# Refining an antibody Fv against lumazine synthase

The target was 6,7-dimethyl-8-ribityllumazine synthase from Methanosarcina barkeri: MTISLGFVVAEFNRDLTYQMELLGREHAEFLGATVKETILVPGVFDMPLAIKKLCQRDDIDAVVTIGSVIEGDTDHDQVVMQHAARKIMDLSLEFNKPVTLGIPGPGMTRMAAHERVDYAKRAVEAAVKLVRRL

The starting binder was an antibody Fv, a pair of heavy and light variable domains: VH: QVQLVQSGAEVKKPGSSVKVSCKASGYTFTNYLISWVRQAPGQGLEWMGRINPLIGSTNYAQKFQGRVTITADKSTSTAYMELSSLRSEDTAVYYCARGIHWRPTAPALAYWGQGTTVTVSS VL: QSVLTQPPSASGTPGQRVTISCSGSSSNIGSDDVNWYQQLPGTAPKLLIYDDDERPRGVPDRFSGSKSGTSASLAISGLQSEDEADYYCAAREDSSNVLVFGGGIKLTVL

A model of the two together, with the target as the first chain:
Amino acid sequence: MTISLGFVVAEFNRDLTYQMELLGREHAEFLGATVKETILVPGVFDMPLAIKKLCQRDDIDAVVTIGSVIEGDTDHDQVVMQHAARKIMDLSLEFNKPVTLGIPGPGMTRMAAHERVDYAKRAVEAAVKLVRRL
Amino acid sequence: QVQLVQSGAEVKKPGSSVKVSCKASGYTFTNYLISWVRQAPGQGLEWMGRINPLIGSTNYAQKFQGRVTITADKSTSTAYMELSSLRSEDTAVYYCARGIHWRPTAPALAYWGQGTTVTVSS
Amino acid sequence: QSVLTQPPSASGTPGQRVTISCSGSSSNIGSDDVNWYQQLPGTAPKLLIYDDDERPRGVPDRFSGSKSGTSASLAISGLQSEDEADYYCAAREDSSNVLVFGGGIKLTVL
Repeated sequence: MTISLGFVVAEFNRDLTYQMELLGREHAEFLGATVKETILVPGVFDMPLAIKKLCQRDDIDAVVTIGSVIEGDTDHDQVVMQHAARKIMDLSLEFNKPVTLGIPGPGMTRMAAHERVDYAKRAVEAAVKLVRRL
Repeated sequence: QVQLVQSGAEVKKPGSSVKVSCKASGYTFTNYLISWVRQAPGQGLEWMGRINPLIGSTNYAQKFQGRVTITADKSTSTAYMELSSLRSEDTAVYYCARGIHWRPTAPALAYWGQGTTVTVSS
Repeated sequence: QSVLTQPPSASGTPGQRVTISCSGSSSNIGSDDVNWYQQLPGTAPKLLIYDDDERPRGVPDRFSGSKSGTSASLAISGLQSEDEADYYCAAREDSSNVLVFGGGIKLTVL
């Protein structure tokens, strides 16, 4: 069974999200999954259209989102993250595909964000497990 | 139990079109892709294309691109294959088939319709 | 000519083991799963093996699949007269996500 993933990665806080992306790719390879495409978007709130485009492809089984939302990045980081997470779940149901959340935050310090770069691995793990189990 | 029931046999003249139906039951229609496969007399299996009934997206084999249209009606749980500009070489049995798994990349076709014979003759 | 190559025929006697081959390329068998179909005369194809070596419910364990590189094999042990049929391999082309079939092999049981 060959599982094909799409990545949507935020450019905001790129020093963190680049590291997270690399960890996610490494874990996908370890699990025997293929990352078919990666779409870079400016920020977490810009992800929904990219997620939709990947979900529409018949060569992608699941989508993994990768971002980092640090306290003070926006005046409204709590609200932005809540709406992004809600929309991610809505897209998963709309397209009948796993769309997993590799976006630590909101409300974390930059040090805490560095400690949570492994969230990308968790999101990849979840996507692969969902494809296998469902 | 999963069941795919196809429309009856057709006799067509060259240059016309045929539309074959495939009514699905026993599962959630929008969760699985439907493929169309044909078999000319004495020949092997030939994949024509597939549809994702949830979103209406299609993928067609290059040989049929431009002549085949695959559609789905969620309200009746029915897929359709229309082949236009018919030639004598299009004489075949046409099957609809559902994948074993919901994954769009899982190619195995576990459930097949009974087949629809289309004869193209002048 | 099929993208996946199968010999046109094979034969065996009841009780014997028969192996049916399928050859492809790195863009299909070499990069994706192989499926096998049995077609009895006058009937629709039946899925026999998927994901290289998995059997659907109801397929006897005397049918087994394997893959090495760009080649796949279907083995039938304890051959029975009802195994006389056409057998097709199939795989996905990786780049286009289209399904391709082998040309089929007629198995005769003596």

The site consisted mostly of loops, flanked by helical residues. Heavy CDR-H2 met target Gln56, Asp58, Phe95 and Asn96. Heavy CDR-H3 reached across the target's N-terminus, its acidic loop from Asp58 to Asp61, and a nonpolar patch of Pro98, Val131 and Leu134. Light CDR-L3 touched the acidic loop and target Lys36. Numbering here is sequential along each chain.

Structures and outcomes were computed rather than measured, with each change's effect inferred from how the predicted interface was rated. Each round altered the template, meaning the best design so far.

## The acidic loop and CDR-H3

Round 1 combined heavy Leu33→Phe and Gly99→Ser with light Ser31→Ala and Asp32→Ser, and ranked far higher than the start, becoming the template. Heavy Phe33 packed against target Asp58, where leucine had made no steady contact. Asp58 also changed partners, gaining hydrogen bonds from heavy Asn52 and Ser57 while losing one from light Asn97 and a salt bridge with heavy Arg50. Heavy Ser99 had no steady target contact, and light Ala31 and Ser32 only grazed target Thr2. A better fit around Asp58 may explain the gain, but no single change could be credited.

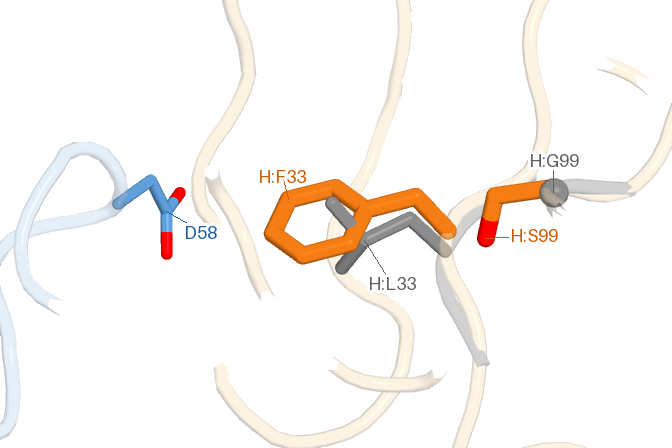
Heavy Leu33→Phe and Gly99→Ser are shown with target Asp58, with old side chains gray, new ones orange and target residues blue. Throughout, dashed lines are the polar contacts of just the one model drawn; only those that persist from model to model count as bonds in the text.

In round 2, heavy Ile100→Lys ranked far lower than the template. Isoleucine had made no steady target contact, yet the lysine variant could not be placed reliably on the target. Direct contacts did not explain this.

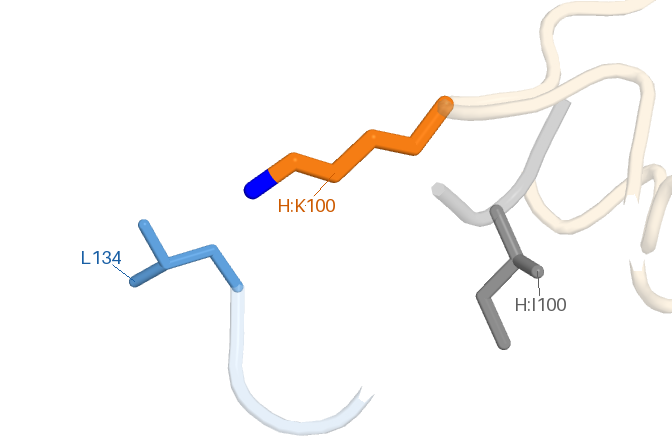
Heavy Ile100→Lys is shown with target Leu134, the old binder overlaid on the new pose.

Round 3 tried heavy Arg103→Met, which ranked far lower. Arginine had packed against target Met1, Asp61 and Val131, hydrogen-bonded to the Thr2 backbone and formed a salt bridge with Asp61. With methionine, the binder's position became uncertain. Methionine retains a long, flexible chain but lacks the charged, hydrogen-bonding tip, suggesting that nonpolar packing alone was insufficient here.

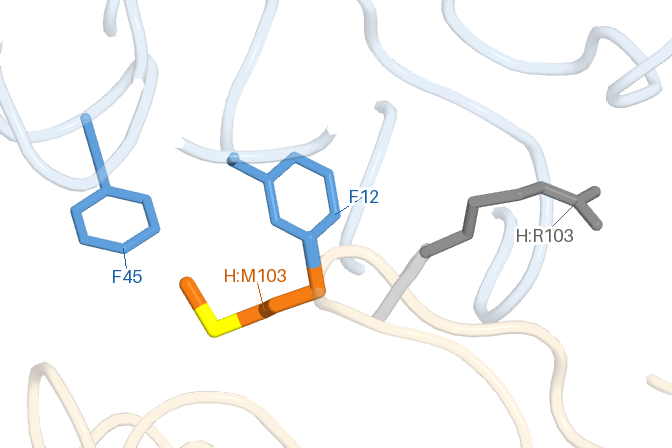
Heavy Arg103→Met is shown with target Phe12 and Phe45, the old binder overlaid on the new pose.

## The flanks at target Phe95 and Lys36

With heavy Leu54→Ile in round 4, the design ranked far lower. Leucine had rested against target Phe95, whereas isoleucine only brushed Glu94, Phe95 and Asn96. Heavy Thr105 also lost a hydrogen bond to the target Thr2 backbone, although the light chain gained contacts. Isoleucine branches closer to the backbone than leucine, so shape probably mattered beyond hydrophobicity.

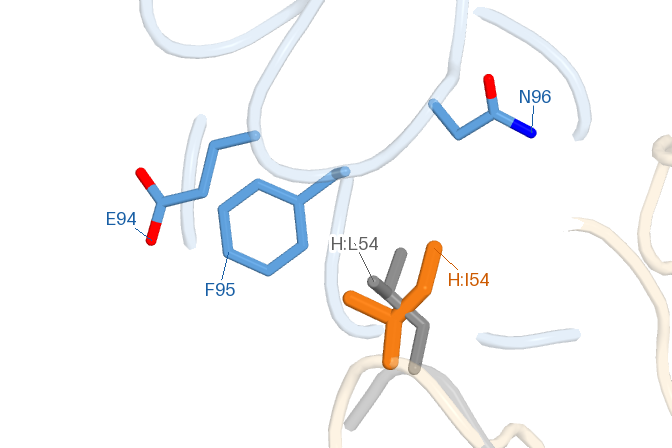
Heavy Leu54→Ile is shown with target Glu94, Phe95 and Asn96.

Round 5 introduced light Asp94→Lys and probably ranked lower, leaving the template in place. A salt bridge to target Lys36 gave way to a hydrogen bond from the binder's backbone. Placing another positive charge near Lys36 may have been unfavorable, even though light Arg92 no longer lay close to it.

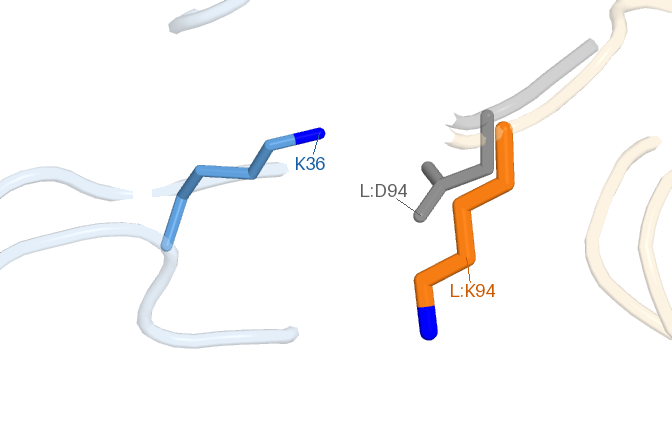
Light Asp94→Lys is shown with target Lys36.

## CDR-H3 and the surface around target Asn96

Round 6 paired heavy Ile100→Lys with heavy Pro107→Phe. The pair ranked higher and was carried forward. Neither position touched the target steadily before or after; elsewhere, light Asn97 gained packing against target Asp59, and light Asp51 lost it against target Met1. Since Lys100 alone had ranked far lower, Phe107 evidently made it acceptable, perhaps by altering the loop's shape once proline's backbone constraint was removed. Phe107 was not tested alone.

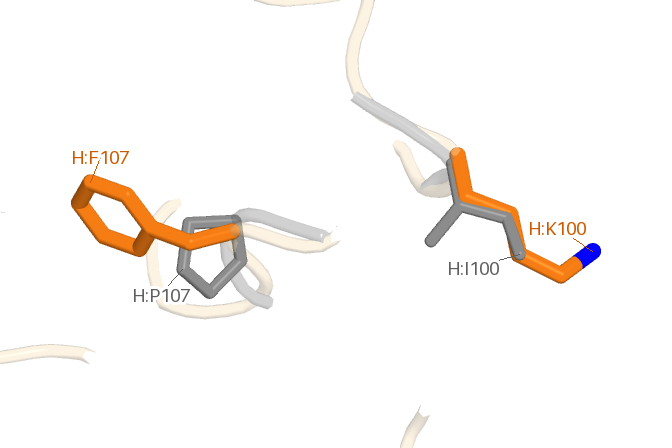
Heavy Ile100→Lys and Pro107→Phe are shown, with no target residue near enough to draw.

Round 7 brought together heavy Asn31→Leu, Asn52→Arg and Trp102→Phe with light Ala31→Thr. It ranked about level with the template and was not retained. Heavy Leu31 packed against target Asn96, and the light Thr31 backbone bonded to target Thr2. Heavy Arg52 replaced a hydrogen bond to target Asp58 with a salt bridge and bonded to the Cys55 and Phe95 backbones, but approached the positive Lys97. Heavy Phe102 packed against target Asn96 and Leu134, giving up tryptophan's contacts with Pro98 and Val131 and its hydrogen bond to the Leu134 backbone. Gains and losses may have cancelled.

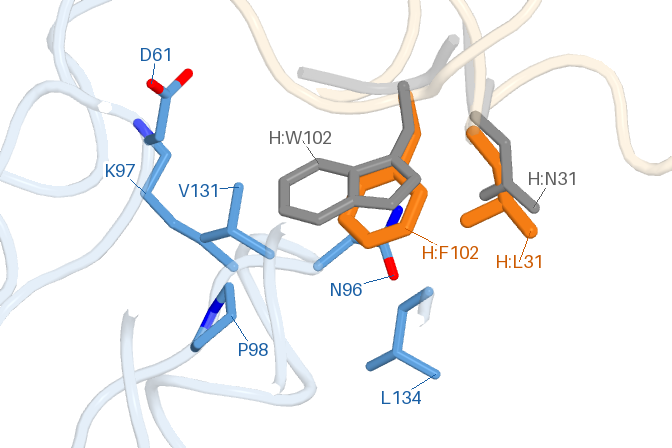
Heavy Trp102→Phe and Asn31→Leu are shown with target residues including Asn96, Pro98, Val131 and Leu134.

Heavy Asn31→Ser, in round 8, left the ranking essentially unchanged and was set aside. Both small polar residues merely skimmed target Asn96. The salt bridge between heavy Arg103 and target Asp61 disappeared too, suggesting that arginine's value extended beyond that charge pair.

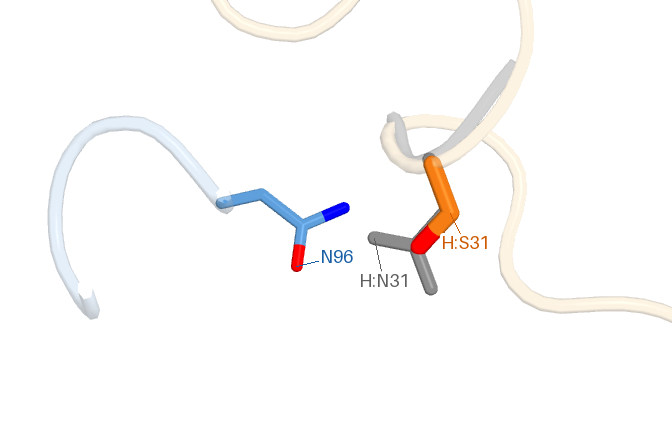
Heavy Asn31→Ser is shown with target Asn96.

## The acidic loop and the nonpolar patch

Round 9 made light Ala31→Gly and Asn97→Thr, and the result ranked far lower. Light Gly31 still grazed target Thr2. Light Thr97 packed against target Asp58 and Asp59 but lacked asparagine's hydrogen bond to the Asp58 backbone. Hydrogen bonds from heavy Asn52 to target Asp58 and heavy His101 to target Leu134 also vanished. Threonine's shorter reach or glycine's flexibility could have unsettled the interface; their effects were not separated.

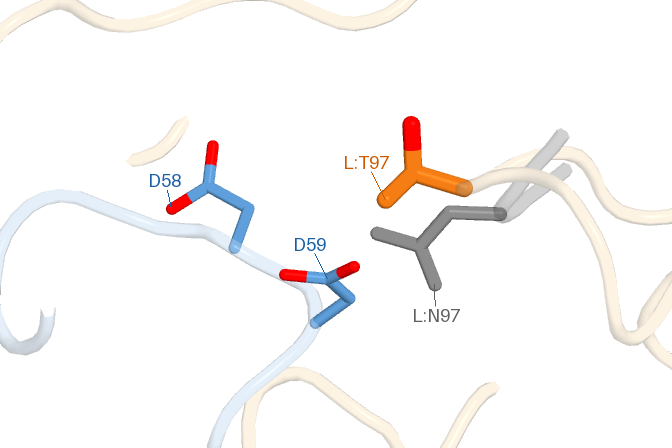
Light Asn97→Thr is shown with target Asp58 and Asp59.

In round 10, heavy Asn52→Arg, Ile55→Asn, Ser57→Tyr and Trp102→Asn together ranked far lower. No dependable binding arrangement emerged. In the template, heavy Asn52 and Ser57 had hydrogen-bonded to target Asp58, heavy Ile55 had leaned on target Gln56 and Phe95, and heavy Trp102 had covered the nonpolar patch. Crowding Asp58 while removing hydrophobic side chains was a plausible cause.

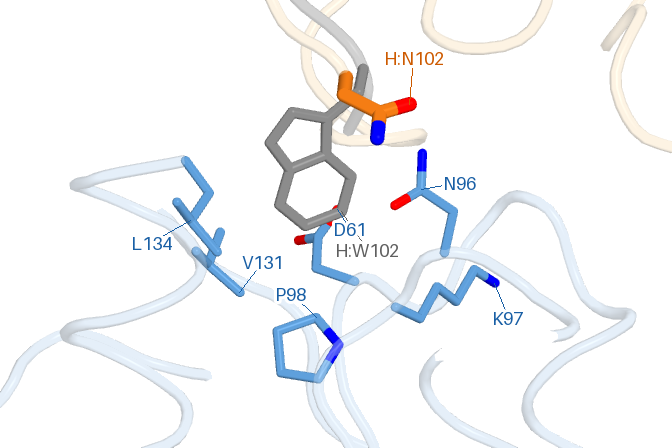
Heavy Trp102→Asn is shown with target residues including Pro98, Val131 and Leu134.

The round 11 design, carrying heavy His101→Phe and Trp102→Ile, ranked lower. Both original residues had hydrogen-bonded to the target Leu134 backbone, which neither new side chain could do. Heavy Phe101 made no steady contact, and heavy Ile102 scarcely reached target Asn96 and Leu134. Alongside round 7, this suggested that the patch suited a broad aromatic ring, although position 102 was never changed alone.

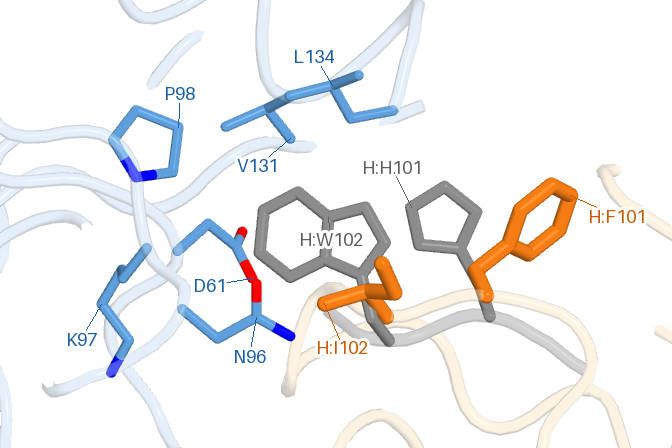
Heavy Trp102→Ile and His101→Phe are shown with target residues including Asn96, Pro98, Val131 and Leu134.

## CDR-H2 and CDR-L3

Round 12 tested heavy Ile55→Lys, which ranked about the same, so isoleucine stayed. Lysine kept the packing against target Phe95, lost that against Gln56 and formed a salt bridge with Glu94. Its hydrocarbon stem apparently stood in for isoleucine, while the new charge pair brought no net advantage.

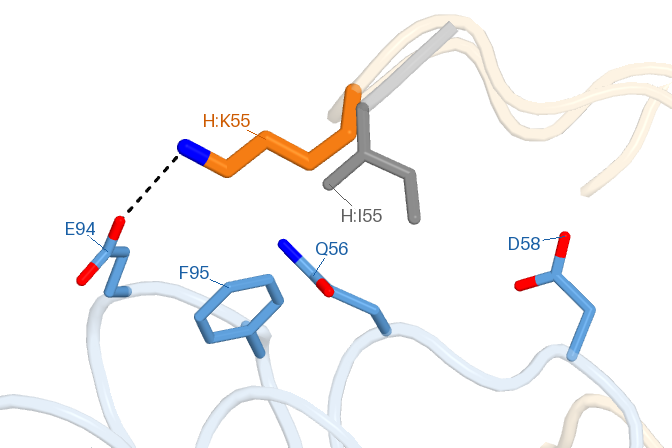
Heavy Ile55→Lys is shown with target Gln56, Asp58, Glu94 and Phe95.

For round 13, heavy Ser57→Thr accompanied light Asp94→Ser. The ranking hardly moved, and the template stood. Heavy Thr57 preserved the hydroxyl group and the hydrogen bond to target Asp58. Light Ser94 gave up the salt bridge to target Lys36 and only brushed it. That bridge therefore seemed dispensable, making the added positive charge a likelier explanation for round 5.

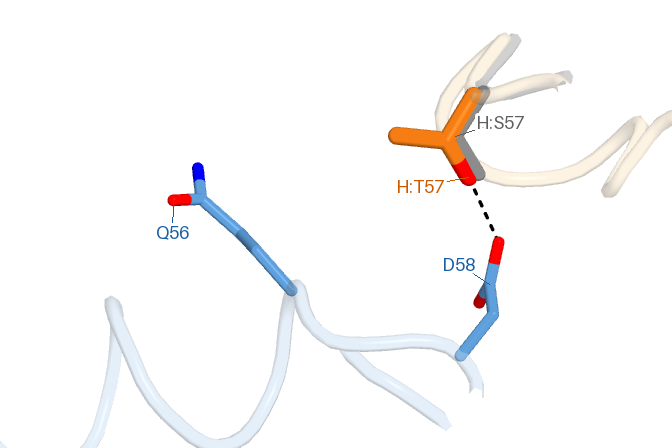
Heavy Ser57→Thr is shown with target Gln56 and Asp58.

Light Leu99→Gly ranked slightly higher in round 14 and entered the template. Neither residue made steady contact with the target, so the contacts left this small gain unexplained.

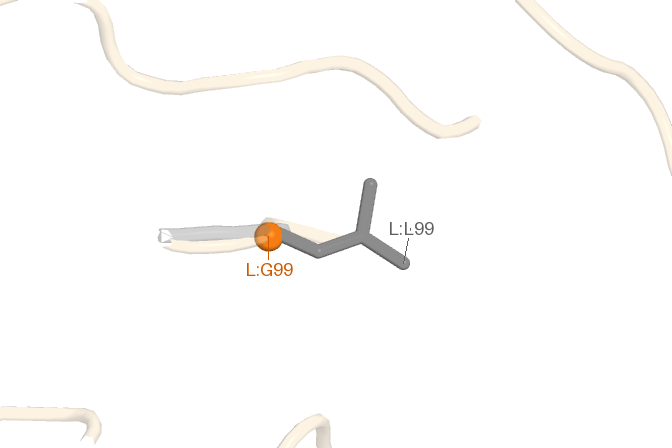
Light Leu99→Gly is shown, with no target residue near enough to draw.

## Packing around target Asp58

Round 15 combined heavy Phe33→Leu, Ile55→Thr and Ser99→Gly with light Glu93→Asp, and ranked lower. Heavy Leu33 still packed against target Asp58, so that contact did not require phenylalanine. Heavy Thr55 retained target Phe95 but lost Gln56, and heavy Trp102 lost its packing against target Leu134. Heavy position 99 and light position 93 remained without steady contacts. Thinner packing may have contributed, though no individual change could be blamed.

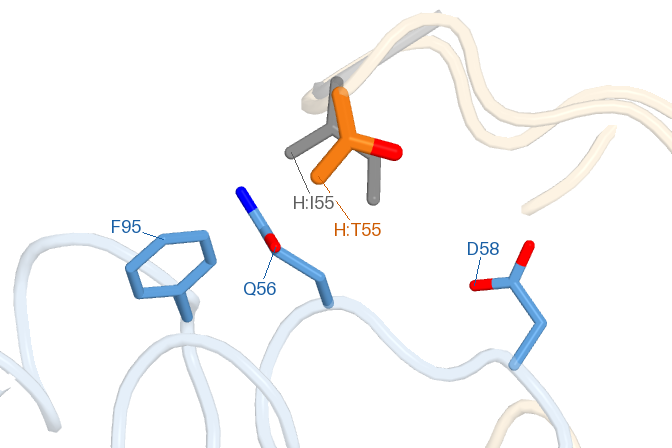
Heavy Ile55→Thr is shown with target Gln56, Asp58 and Phe95.

After heavy Pro104→Ala and light Ser32→Asp in round 16, the design ranked lower. Proline had nestled against target Asp58, Asp61 and Lys97. Alanine packed only against Asp58, though its backbone hydrogen-bonded to Asp61 and contacts appeared elsewhere. Light Asp32, like serine, just grazed target Thr2. The cost may have come from losing proline's rigid ring, adding negative charge, or both.

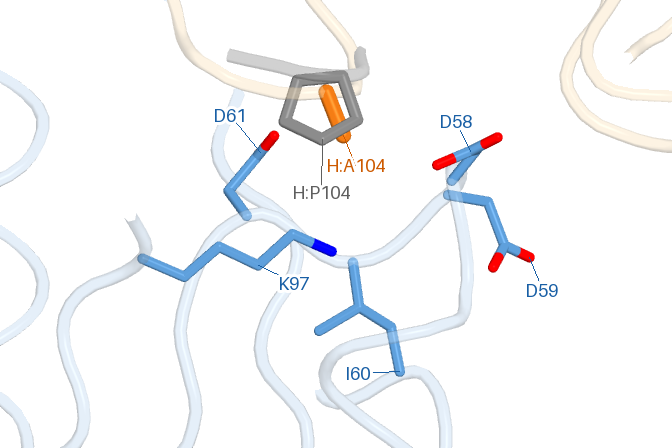
Heavy Pro104→Ala is shown with target Asp58, Asp59, Ile60, Asp61 and Lys97.

## The whole interface

The best design was the template from round 14, which ranked far higher than the start and had a confidently predicted interface. It carried heavy Leu33→Phe, Gly99→Ser, Ile100→Lys and Pro107→Phe, with light Ser31→Ala, Asp32→Ser and Leu99→Gly.

Its sequence was: VH: QVQLVQSGAEVKKPGSSVKVSCKASGYTFTNYFISWVRQAPGQGLEWMGRINPLIGSTNYAQKFQGRVTITADKSTSTAYMELSSLRSEDTAVYYCARSKHWRPTAFALAYWGQGTTVTVSS VL: QSVLTQPPSASGTPGQRVTISCSGSSSNIGASDVNWYQQLPGTAPKLLIYDDDERPRGVPDRFSGSKSGTSASLAISGLQSEDEADYYCAAREDSSNVGVFGGGIKLTVL

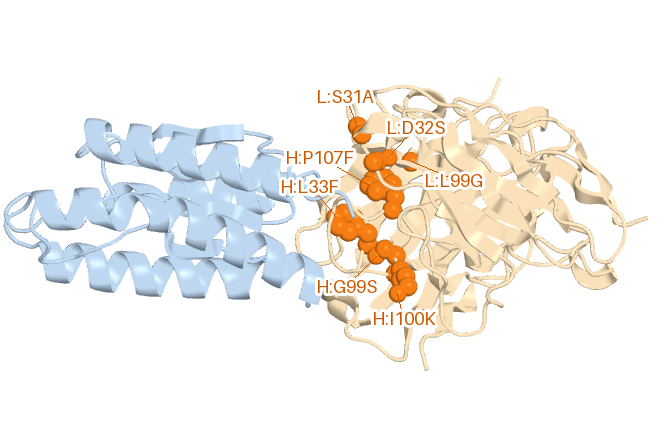
The final complex is shown with the target pale blue, the binder pale orange and side chains that differ from the start as orange spheres.

The predictions favored a binder centered on heavy CDR-H3: a broad aromatic residue at 102 for the target's nonpolar patch, arginine at 103 for the N-terminus and Asp61, and probably proline at 104 against the acidic loop, beside Thr105. Around target Asp58, they favored compact hydrogen-bond donors, namely heavy Asn52, heavy Ser57 or Thr57, and light Asn97, with heavy Phe33 packed alongside. Target Phe95 was best served by leucine at heavy 54 and a substantial hydrocarbon segment, from isoleucine or lysine, at heavy 55.

The predictions argued against isoleucine at heavy 54, methionine at heavy 103, heavy Lys100 without Phe107, and probably a positive charge at light 94. Combinations that removed the aromatic ring at heavy 102 or the amide at light 97 also ranked lower. Overall, close packing and well-placed hydrogen bonds appeared to matter more to predicted binding than any single salt bridge.